Designing a minibinder for an SseB N-terminal domain protein

How can a small protein grip a surface that mixes open strand edges, oily side chains and charged groups? Each gives up water on binding, and each needs a different kind of partner in return. This is the problem posed by a site on the SseB protein N-terminal domain-containing protein from Actinomycetes.

Target sequence: MFRFLRRRDADTPAPVQADPAAEAAERAATFWAWWDENLPEIASALGDGEPQRIENLVADAVAGVHPDLTFSIEHGEKAAFALVISSQADPDLRPYTDAWMAAAPAADTLWEYHDSVPAVPDPTQVTVNLRGEKYPLEQVRVAAQVDEAEGLVDVAVYHPGFGALDDAARRALTFLPLDAALGERLAADRLGRVETAEAEPDGAIGLLELRELVRELDRNAQ

Starting binder, 66 residues: MRRSRADSLVEKSAEDLYNLVRGSDEPLAFFRFSNPKEDERGRRYRELSLFAESGTLYPAVVPDER

This is the structural model for those sequences.
């Protein structure tokens, strides 16, 4: 042990320090080698309609990239499936998701890969089921207050079903529509304050109009 | 912005959520599964969301039984 520290002082290159980018690259390479080896089992479970068979298997591999990441397996935009990892808007995870994406294989007809949760194509066709009760996202109303100087928008989210929900369910139905409309990355970059509205706000807009407003703000701020 | 998925409704188990979707006769489109988290009392849980082909999303918080 002490001999290793002494080599730092000799005319050798500085000892290799823990480098977050190098560590992230190693974890990414480990994940993708594992993915290549296990893809037949993963595809089999999905083809059988039994994703529960591989939930923990994939979760363990994603935790190897970083323990705070989440993942999903979704329909791809072009491929049959998408493997998606999510940092949940934590900037400390960005080196790990960046390295993971940089090392990913090329997309093919079966698989594509994303380092953030994409927006849903039409969020107004989504319905949230909370314990058997349905909450159509087409009924979501949003008050948006744009701060052009900061490139942010503050939102208050309303759904007519909020009155029947406890605080935890209201929060879920506040954030899920925003993620559906904007996707994780755009929401993280452009949303400021997010509030649950107790009543429909004056001048409220729907999710598709919110998407367009935030996408325009993002284009102008770049 | 704060992530809110830890505040989702609690389910008894992941199997119960899957059975809820199967009982609705909706084909499953995709799922989302978090790594283990802890609540204020030290109880371990995961976030699991199922998305049916119909466009119905079933968000849940399930115990981590591993």
């Amino acid at each position: 042990m002490f001999r290793f520290l002494r080599r730092r002082d000799a005319d050798t290159p500085a000892p290799v320090q823990a480098d977050p980018a190098a560590e992230a690259a190693e974890r990414a390479a480990t994940f993708w080698a594992w993915w290549d080896e296990n893809l037949p089992e993963i595809a089999s479970a999905l083809g059988d309609g039994e994703p529960q068979r591989i939930e923990n298997l994939v979760a363990d591999a994603v935790a190897g990239v970083h323990p705070d990441l989440t993942f999903s397996i979704e329909h791809g935009e072009k491929a049959a499936f998408a493997l998606v990892i999510s940092s949940q808007a934590d900037p400390d995870l960005r080196p790990y998701t960046d390295a993971w994406m940089a090392a990913a294989p090329a997309a093919d007809t079966l698989w594509e890969y994303h380092d953030s949760v994409p927006a849903v194509p039409d969020p107004t066709q989504v319905t949230v089921n909370l314990r058997g009760e349905k909450y159509p996202l087409e009924q979501v109303r949003v008050a948006a207050q744009v701060d052009e100087a900061e490139g942010l928008v503050d939102v208050a989210v309303y759904h007519p079903g909020f009155g029947a929900l406890d605080d935890a369910a209201r929060r879920a139905l506040t954030f899920l529509p925003l993620d559906a409309a904007l996707g994780e990355r755009l929401a993280a970059d452009r949303l400021g304050r997010v509030e649950t509205a107790e009543a429909e706000p004056d001048g409220a807009i729907g999710l598709l109009e919110l998407r367009e407003l935030v996408r325009e703000l993002d284009r102008n701020a770049q | 912005m704060r992530r809110s998925r830890a505040d989702s409704l609690v389910e008894k188990s992941a199997e119960d959520l899957y059975n809820l979707v199967r009982g609705s006769d909706e084909p499953l489109a995709f799922f989302r599964f978090s790594n283990p988290k802890e609540d204020e009392r030290g109880r371990r849980y995961r976030e699991l969301s199922l998305f049916a082909e119909s466009g119905t999303l079933y968000p849940a918080v399930v115990p981590d039984e591993r």

All structures and outcomes here come from computation, not experiment. Each step is compared with the reference, the best design so far. Substitutions are always in the binder, and target residues are marked as such.

1. Binder P59, in strand 4, rests against target V128, L130 and L176. What does P59T do? Prediction: computed affinity falls sharply, and no reliable binding arrangement emerges. Threonine's hydroxyl probably suits this oily patch less well than proline's ring.

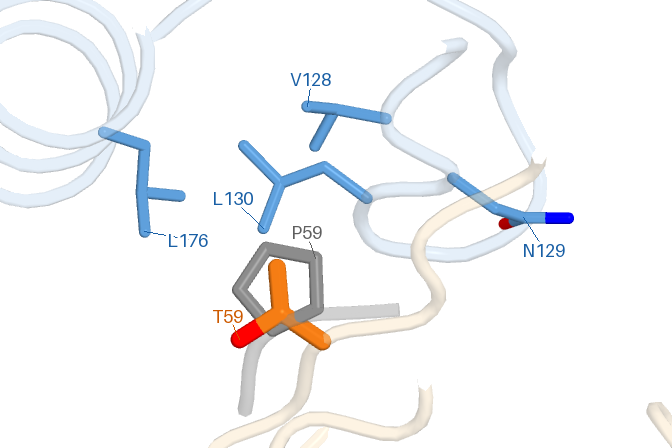
P59T beside target V128, N129, L130 and L176, with the old side chain gray, the new one orange and target residues blue. Each close-up shows one of several predicted models, with close polar atoms joined by dashes; only those that persist from model to model count as bonds in the text.

2. F31, in strand 1, nestles among target P51, I54, E55, F71 and I73. In the flanking loops, A29 grazes target H75 and S34 meets target T70. How does A29E/F31L/S34E fare? Prediction: modelled affinity falls, with the binder's placement uncertain. Leucine may underfill the ring's space, or the added acids may be repelled by an acidic surface.

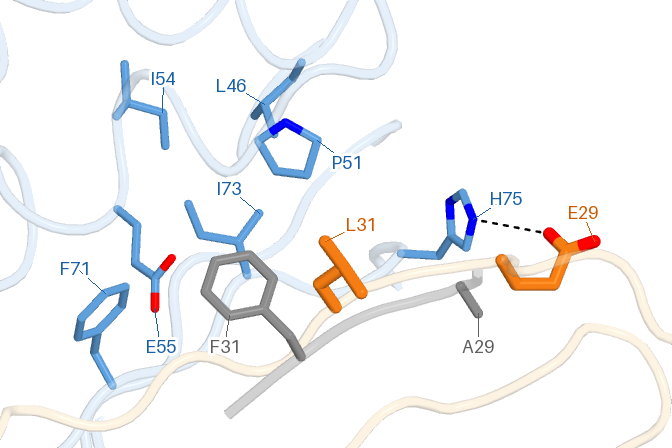
F31L and A29E with target L46, P51, I54, E55, F71, I73 and H75.

3. Y18, in the helix, lies against target P51, Q52 and E55, hydrogen-bonding to the last. In the loops, R2 brushes target F175 and E53 hydrogen-bonds to target H75. What follows from R2L/Y18F/E53Q? Prediction: there is a large fall in expected affinity and no convincing complex. Losing the tyrosine hydroxyl is a plausible cause, though it is not isolated here.

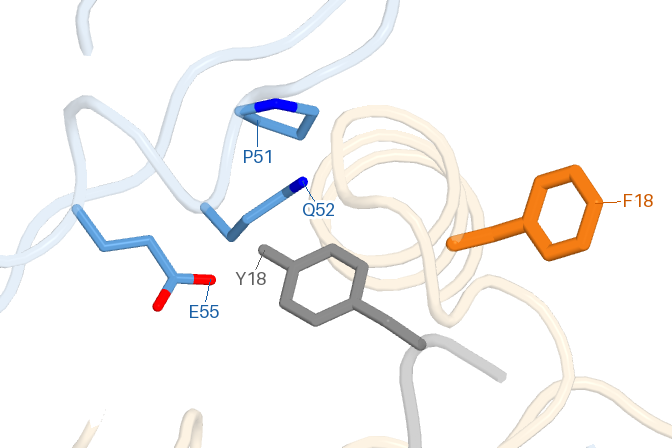
Y18F overlaid on the reference pose, near target P51, Q52 and E55.

4. Terminal R66 touches target N56 and forms a salt bridge with target D60. R2 only skims target F175, as strand 3's L48 does target E55. What about R2L/L48V/R66K? Prediction: computed affinity falls, and the new contacts are unresolved. Lysine keeps the charge but shortens the reach, which might matter, as might either other substitution.

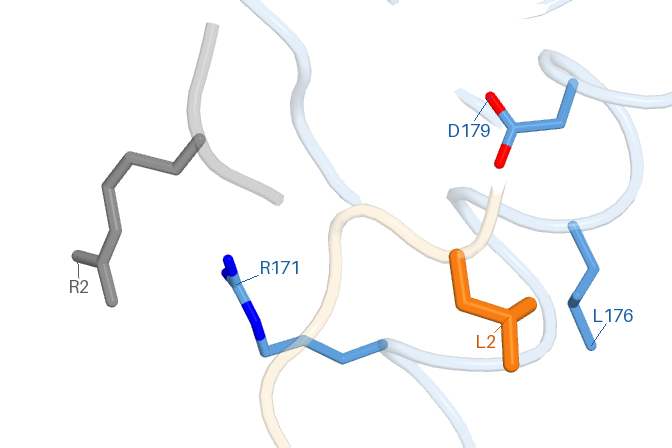
R2L overlaid on the reference pose, with target R171, L176 and D179.

5. Loop residue N35 touches target A63 and hydrogen-bonds to the backbone of target P67 and L69. T56, in strand 4, hardly reaches target T127 and N129, while Y18 bonds to target E55. How does Y18S/N35V/T56H compare? Prediction: modelled affinity falls steeply, leaving no dependable pose. Valine's side chain cannot hydrogen-bond and serine is far shorter than tyrosine, so either could contribute.

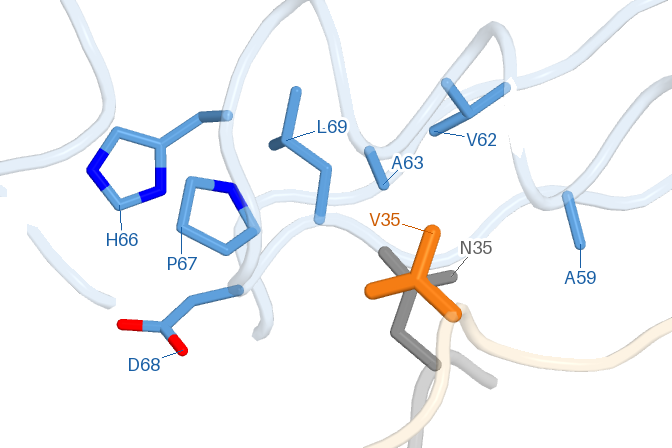
N35V among target A59, V62, A63, H66, P67, D68 and L69.

6. What does Y18T do alone, replacing the ring that lies on target P51, Q52 and E55? Prediction: expected affinity falls sharply, and the binder cannot be placed with confidence. Threonine has a hydroxyl but probably lacks the reach and broad surface of tyrosine. Its branched shape also tends to suit helices poorly.

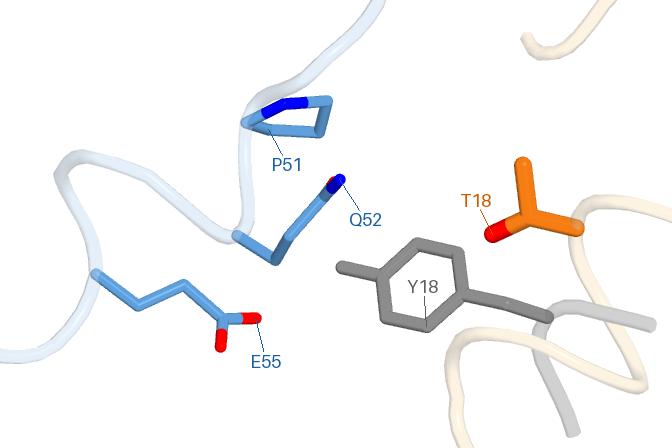
Y18T facing target P51, Q52 and E55.

7. Loop residue S8 has no lasting target contact, and F30, in strand 1, leans on target I73 and E74. What comes of S8Y/F30Y? Prediction: computed affinity rises, and this becomes the reference. Y8 finds no steady partner, while Y30 stays against target E74. These contacts do not explain the gain or show which substitution supplies it.

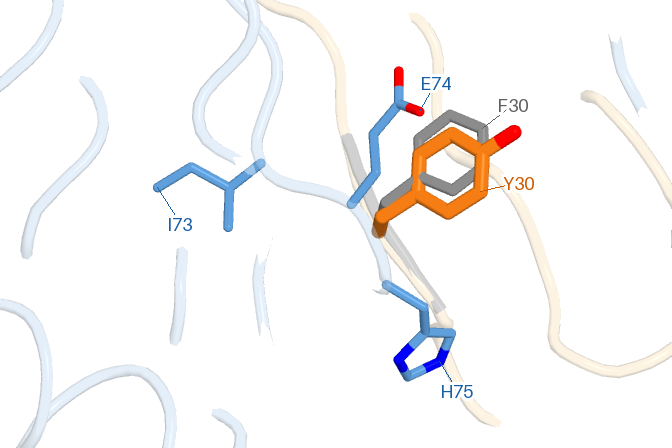
F30Y beside target I73, E74 and H75.

8. In this reference, Y18 touches target Q52 and hydrogen-bonds to target E55. How does Y18R fare? Prediction: modelled affinity falls a long way, with no trustworthy arrangement. Arginine could in principle pair with the glutamate, so the result suggests that charge cannot replace the fit of the ring and its hydroxyl.

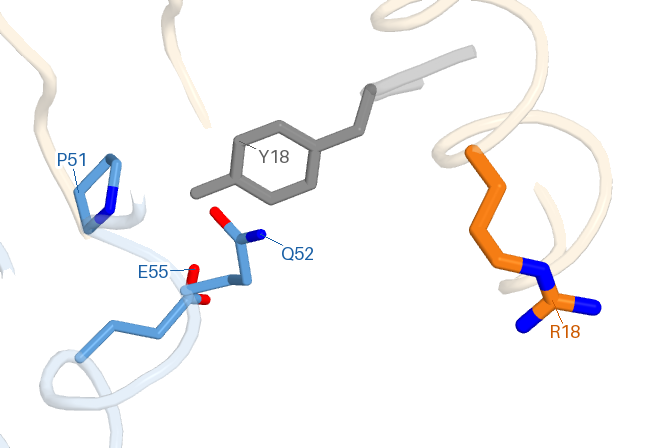
Y18R overlaid on the reference pose, near target P51, Q52 and E55.

9. Loop residue L9 contacts target L130 and R131, Y30 meets target E74, and N35 bonds to the backbone of target P67 and L69. What does L9M/Y30D/N35E do? Prediction: expected affinity falls heavily, and placement is unclear. The new acids may be repelled by target E74 and D68, although the individual effects cannot be separated.

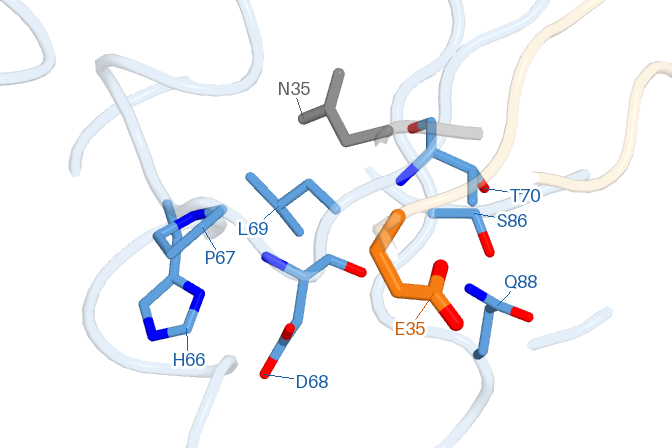
N35E overlaid on the reference pose, with target H66, P67, D68, L69, T70, S86 and Q88.

10. F33, in strand 1, sits against target E55, A59 and F71. In the loops, R3 touches target F175 and forms a salt bridge with target D179, while S54 grazes target Q125. What about R3N/F33Y/S54R? Prediction: a steep fall in computed affinity follows, without a credible complex. Removing the salt bridge or crowding a hydroxyl into the interface could be responsible.

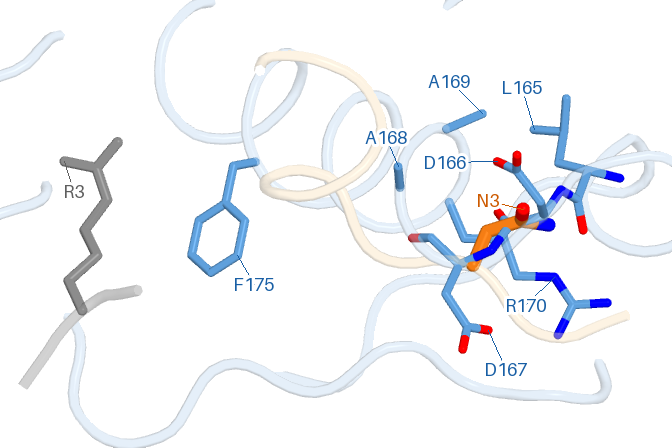
R3N overlaid on the reference pose, with target L165 through R170 and F175.

11. S24, in the helix, has no consistent target partner. What follows from S24F? Prediction: modelled affinity falls. F24 finds no partner either. Elsewhere, binder D7 gains a backbone hydrogen bond to target R171 and binder Y8 meets target F175, while binder L9 leaves target L130. These mixed shifts offer no clear explanation.

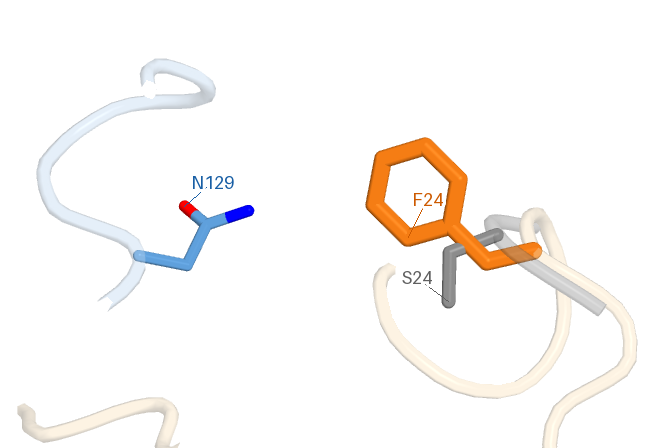
S24F with target N129.

12. Y8 lacks a steady contact, F33 lies on target E55, A59 and F71, and N35 bonds to the backbone of target P67 and L69. How does Y8G/F33L/N35P compare? Prediction: expected affinity rises, and all three carry into the new reference. G8 makes a backbone hydrogen bond to target R131, L33 keeps its packing and backbone pairing with target F71, and P35 rests on target D68, L69 and T70. Among other shifts, binder F31 gains contact with target I54, while binder D7 loses a salt bridge to target R171. Glycine's flexibility and proline's rigidity may help their loops settle, but no substitution can be credited alone.

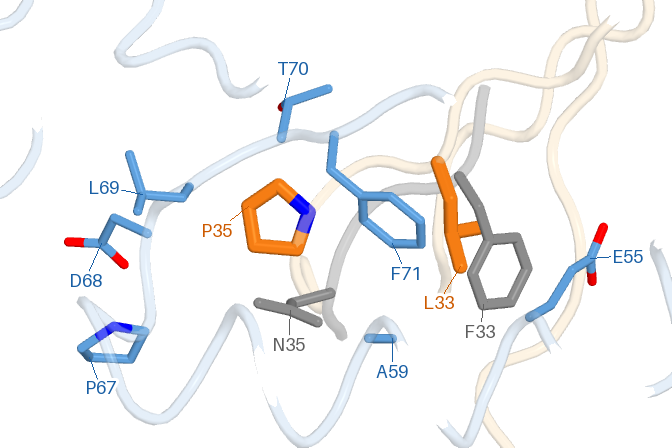
N35P and F33L with target E55, A59 and P67 through F71.

13. Loop residue K12 makes no sustained contact with the target. What does K12L do? Prediction: computed affinity rises, so L12 joins the reference. It has no steady contact at this step either, leaving the gain unexplained. An indirect effect on loop shape is possible.

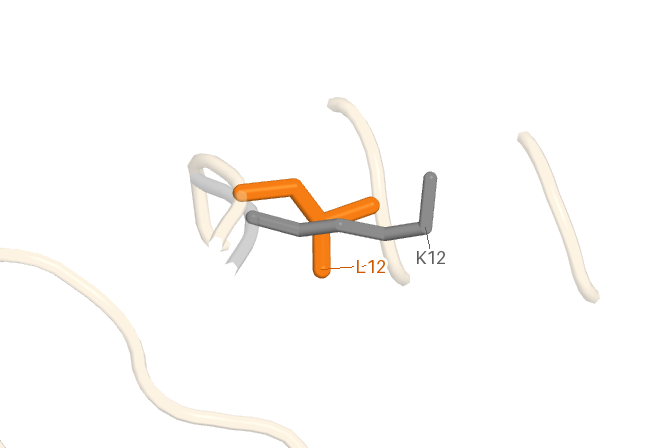
K12L, with no target residue near enough to draw.

14. In the same loop, V10 touches target R131. What comes of V10P? Prediction: a rise in modelled affinity makes this the reference. P10 contacts target L130 as well as R131, and binder E11 replaces G8 in making a backbone hydrogen bond to that arginine. Farther away, changes include binder Y18 gaining a bond to the backbone of target Q52 and binder F51 leaving target V126. Proline may hold the loop in a shape that fits.

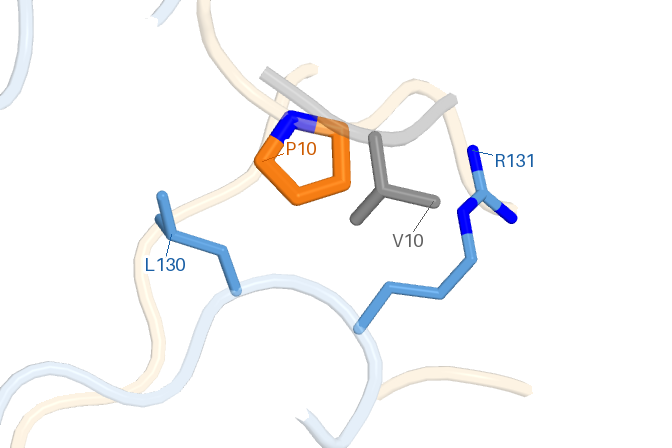
V10P beside target L130 and R131.

15. S24 has no regular target contact, and A29, just before strand 1, lightly brushes target L46, P51, I73 and F81. How does S24F/A29P fare? Prediction: expected affinity falls sharply, with no dependable pose, and the reference stands. S24F was unfavorable alone in an earlier design, and proline may additionally distort the entry to the strand.

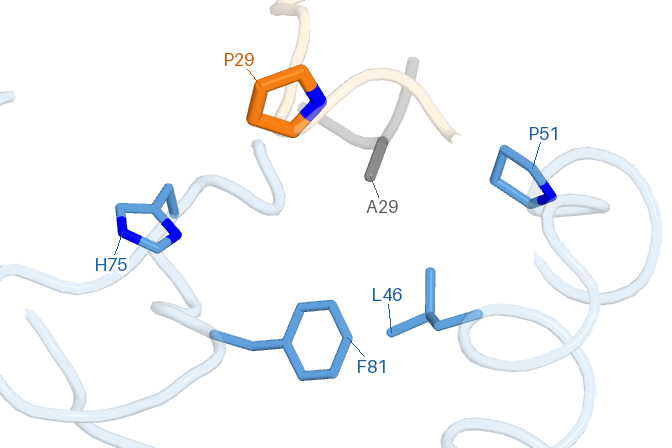
A29P with target L46, P51, H75 and F81.

The best design comes from step 14. It carries S8G/V10P/K12L/F30Y/F33L/N35P, with a confidently modelled interface and predicted affinity far above that of the start.

Final sequence: MRRSRADGLPELSAEDLYNLVRGSDEPLAYFRLSPPKEDERGRRYRELSLFAESGTLYPAVVPDER

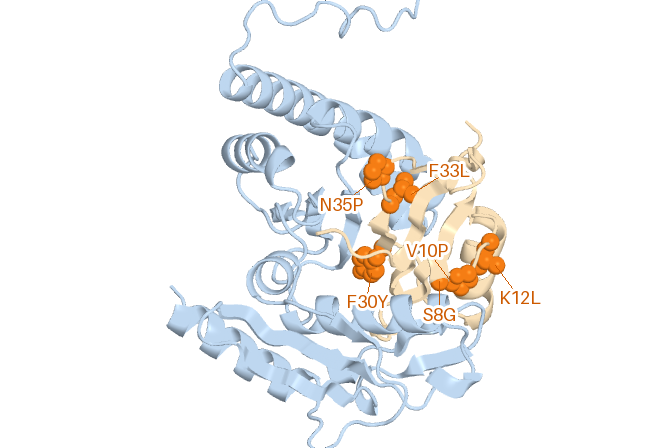
The final complex, with the target pale blue, the binder pale orange and side chains that differ from the start as orange spheres.

The predictions favor a binder that pairs with both target strand edges: binder F31 and L33 with target I73 and F71, and binder G55 and L57 with target T127 and N129. Around this framework, they favor tyrosine at binder position 18 to bond with target E55, and proline at 59 against oily target V128 and L130. The best design also keeps aromatic F31 in a largely hydrophobic patch, with R5, R32 and R66 forming salt bridges to target D179, E74 and D60, though none of these was tested alone.

In the binder's loops, the predictions favor proline at 10 and leucine at 12. Support for G8, Y30, L33 and P35 comes only from combinations. They disfavor threonine or arginine at 18, threonine at 59 and phenylalanine at 24, and, less certainly, proline at 29 or new acids in and around strand 1.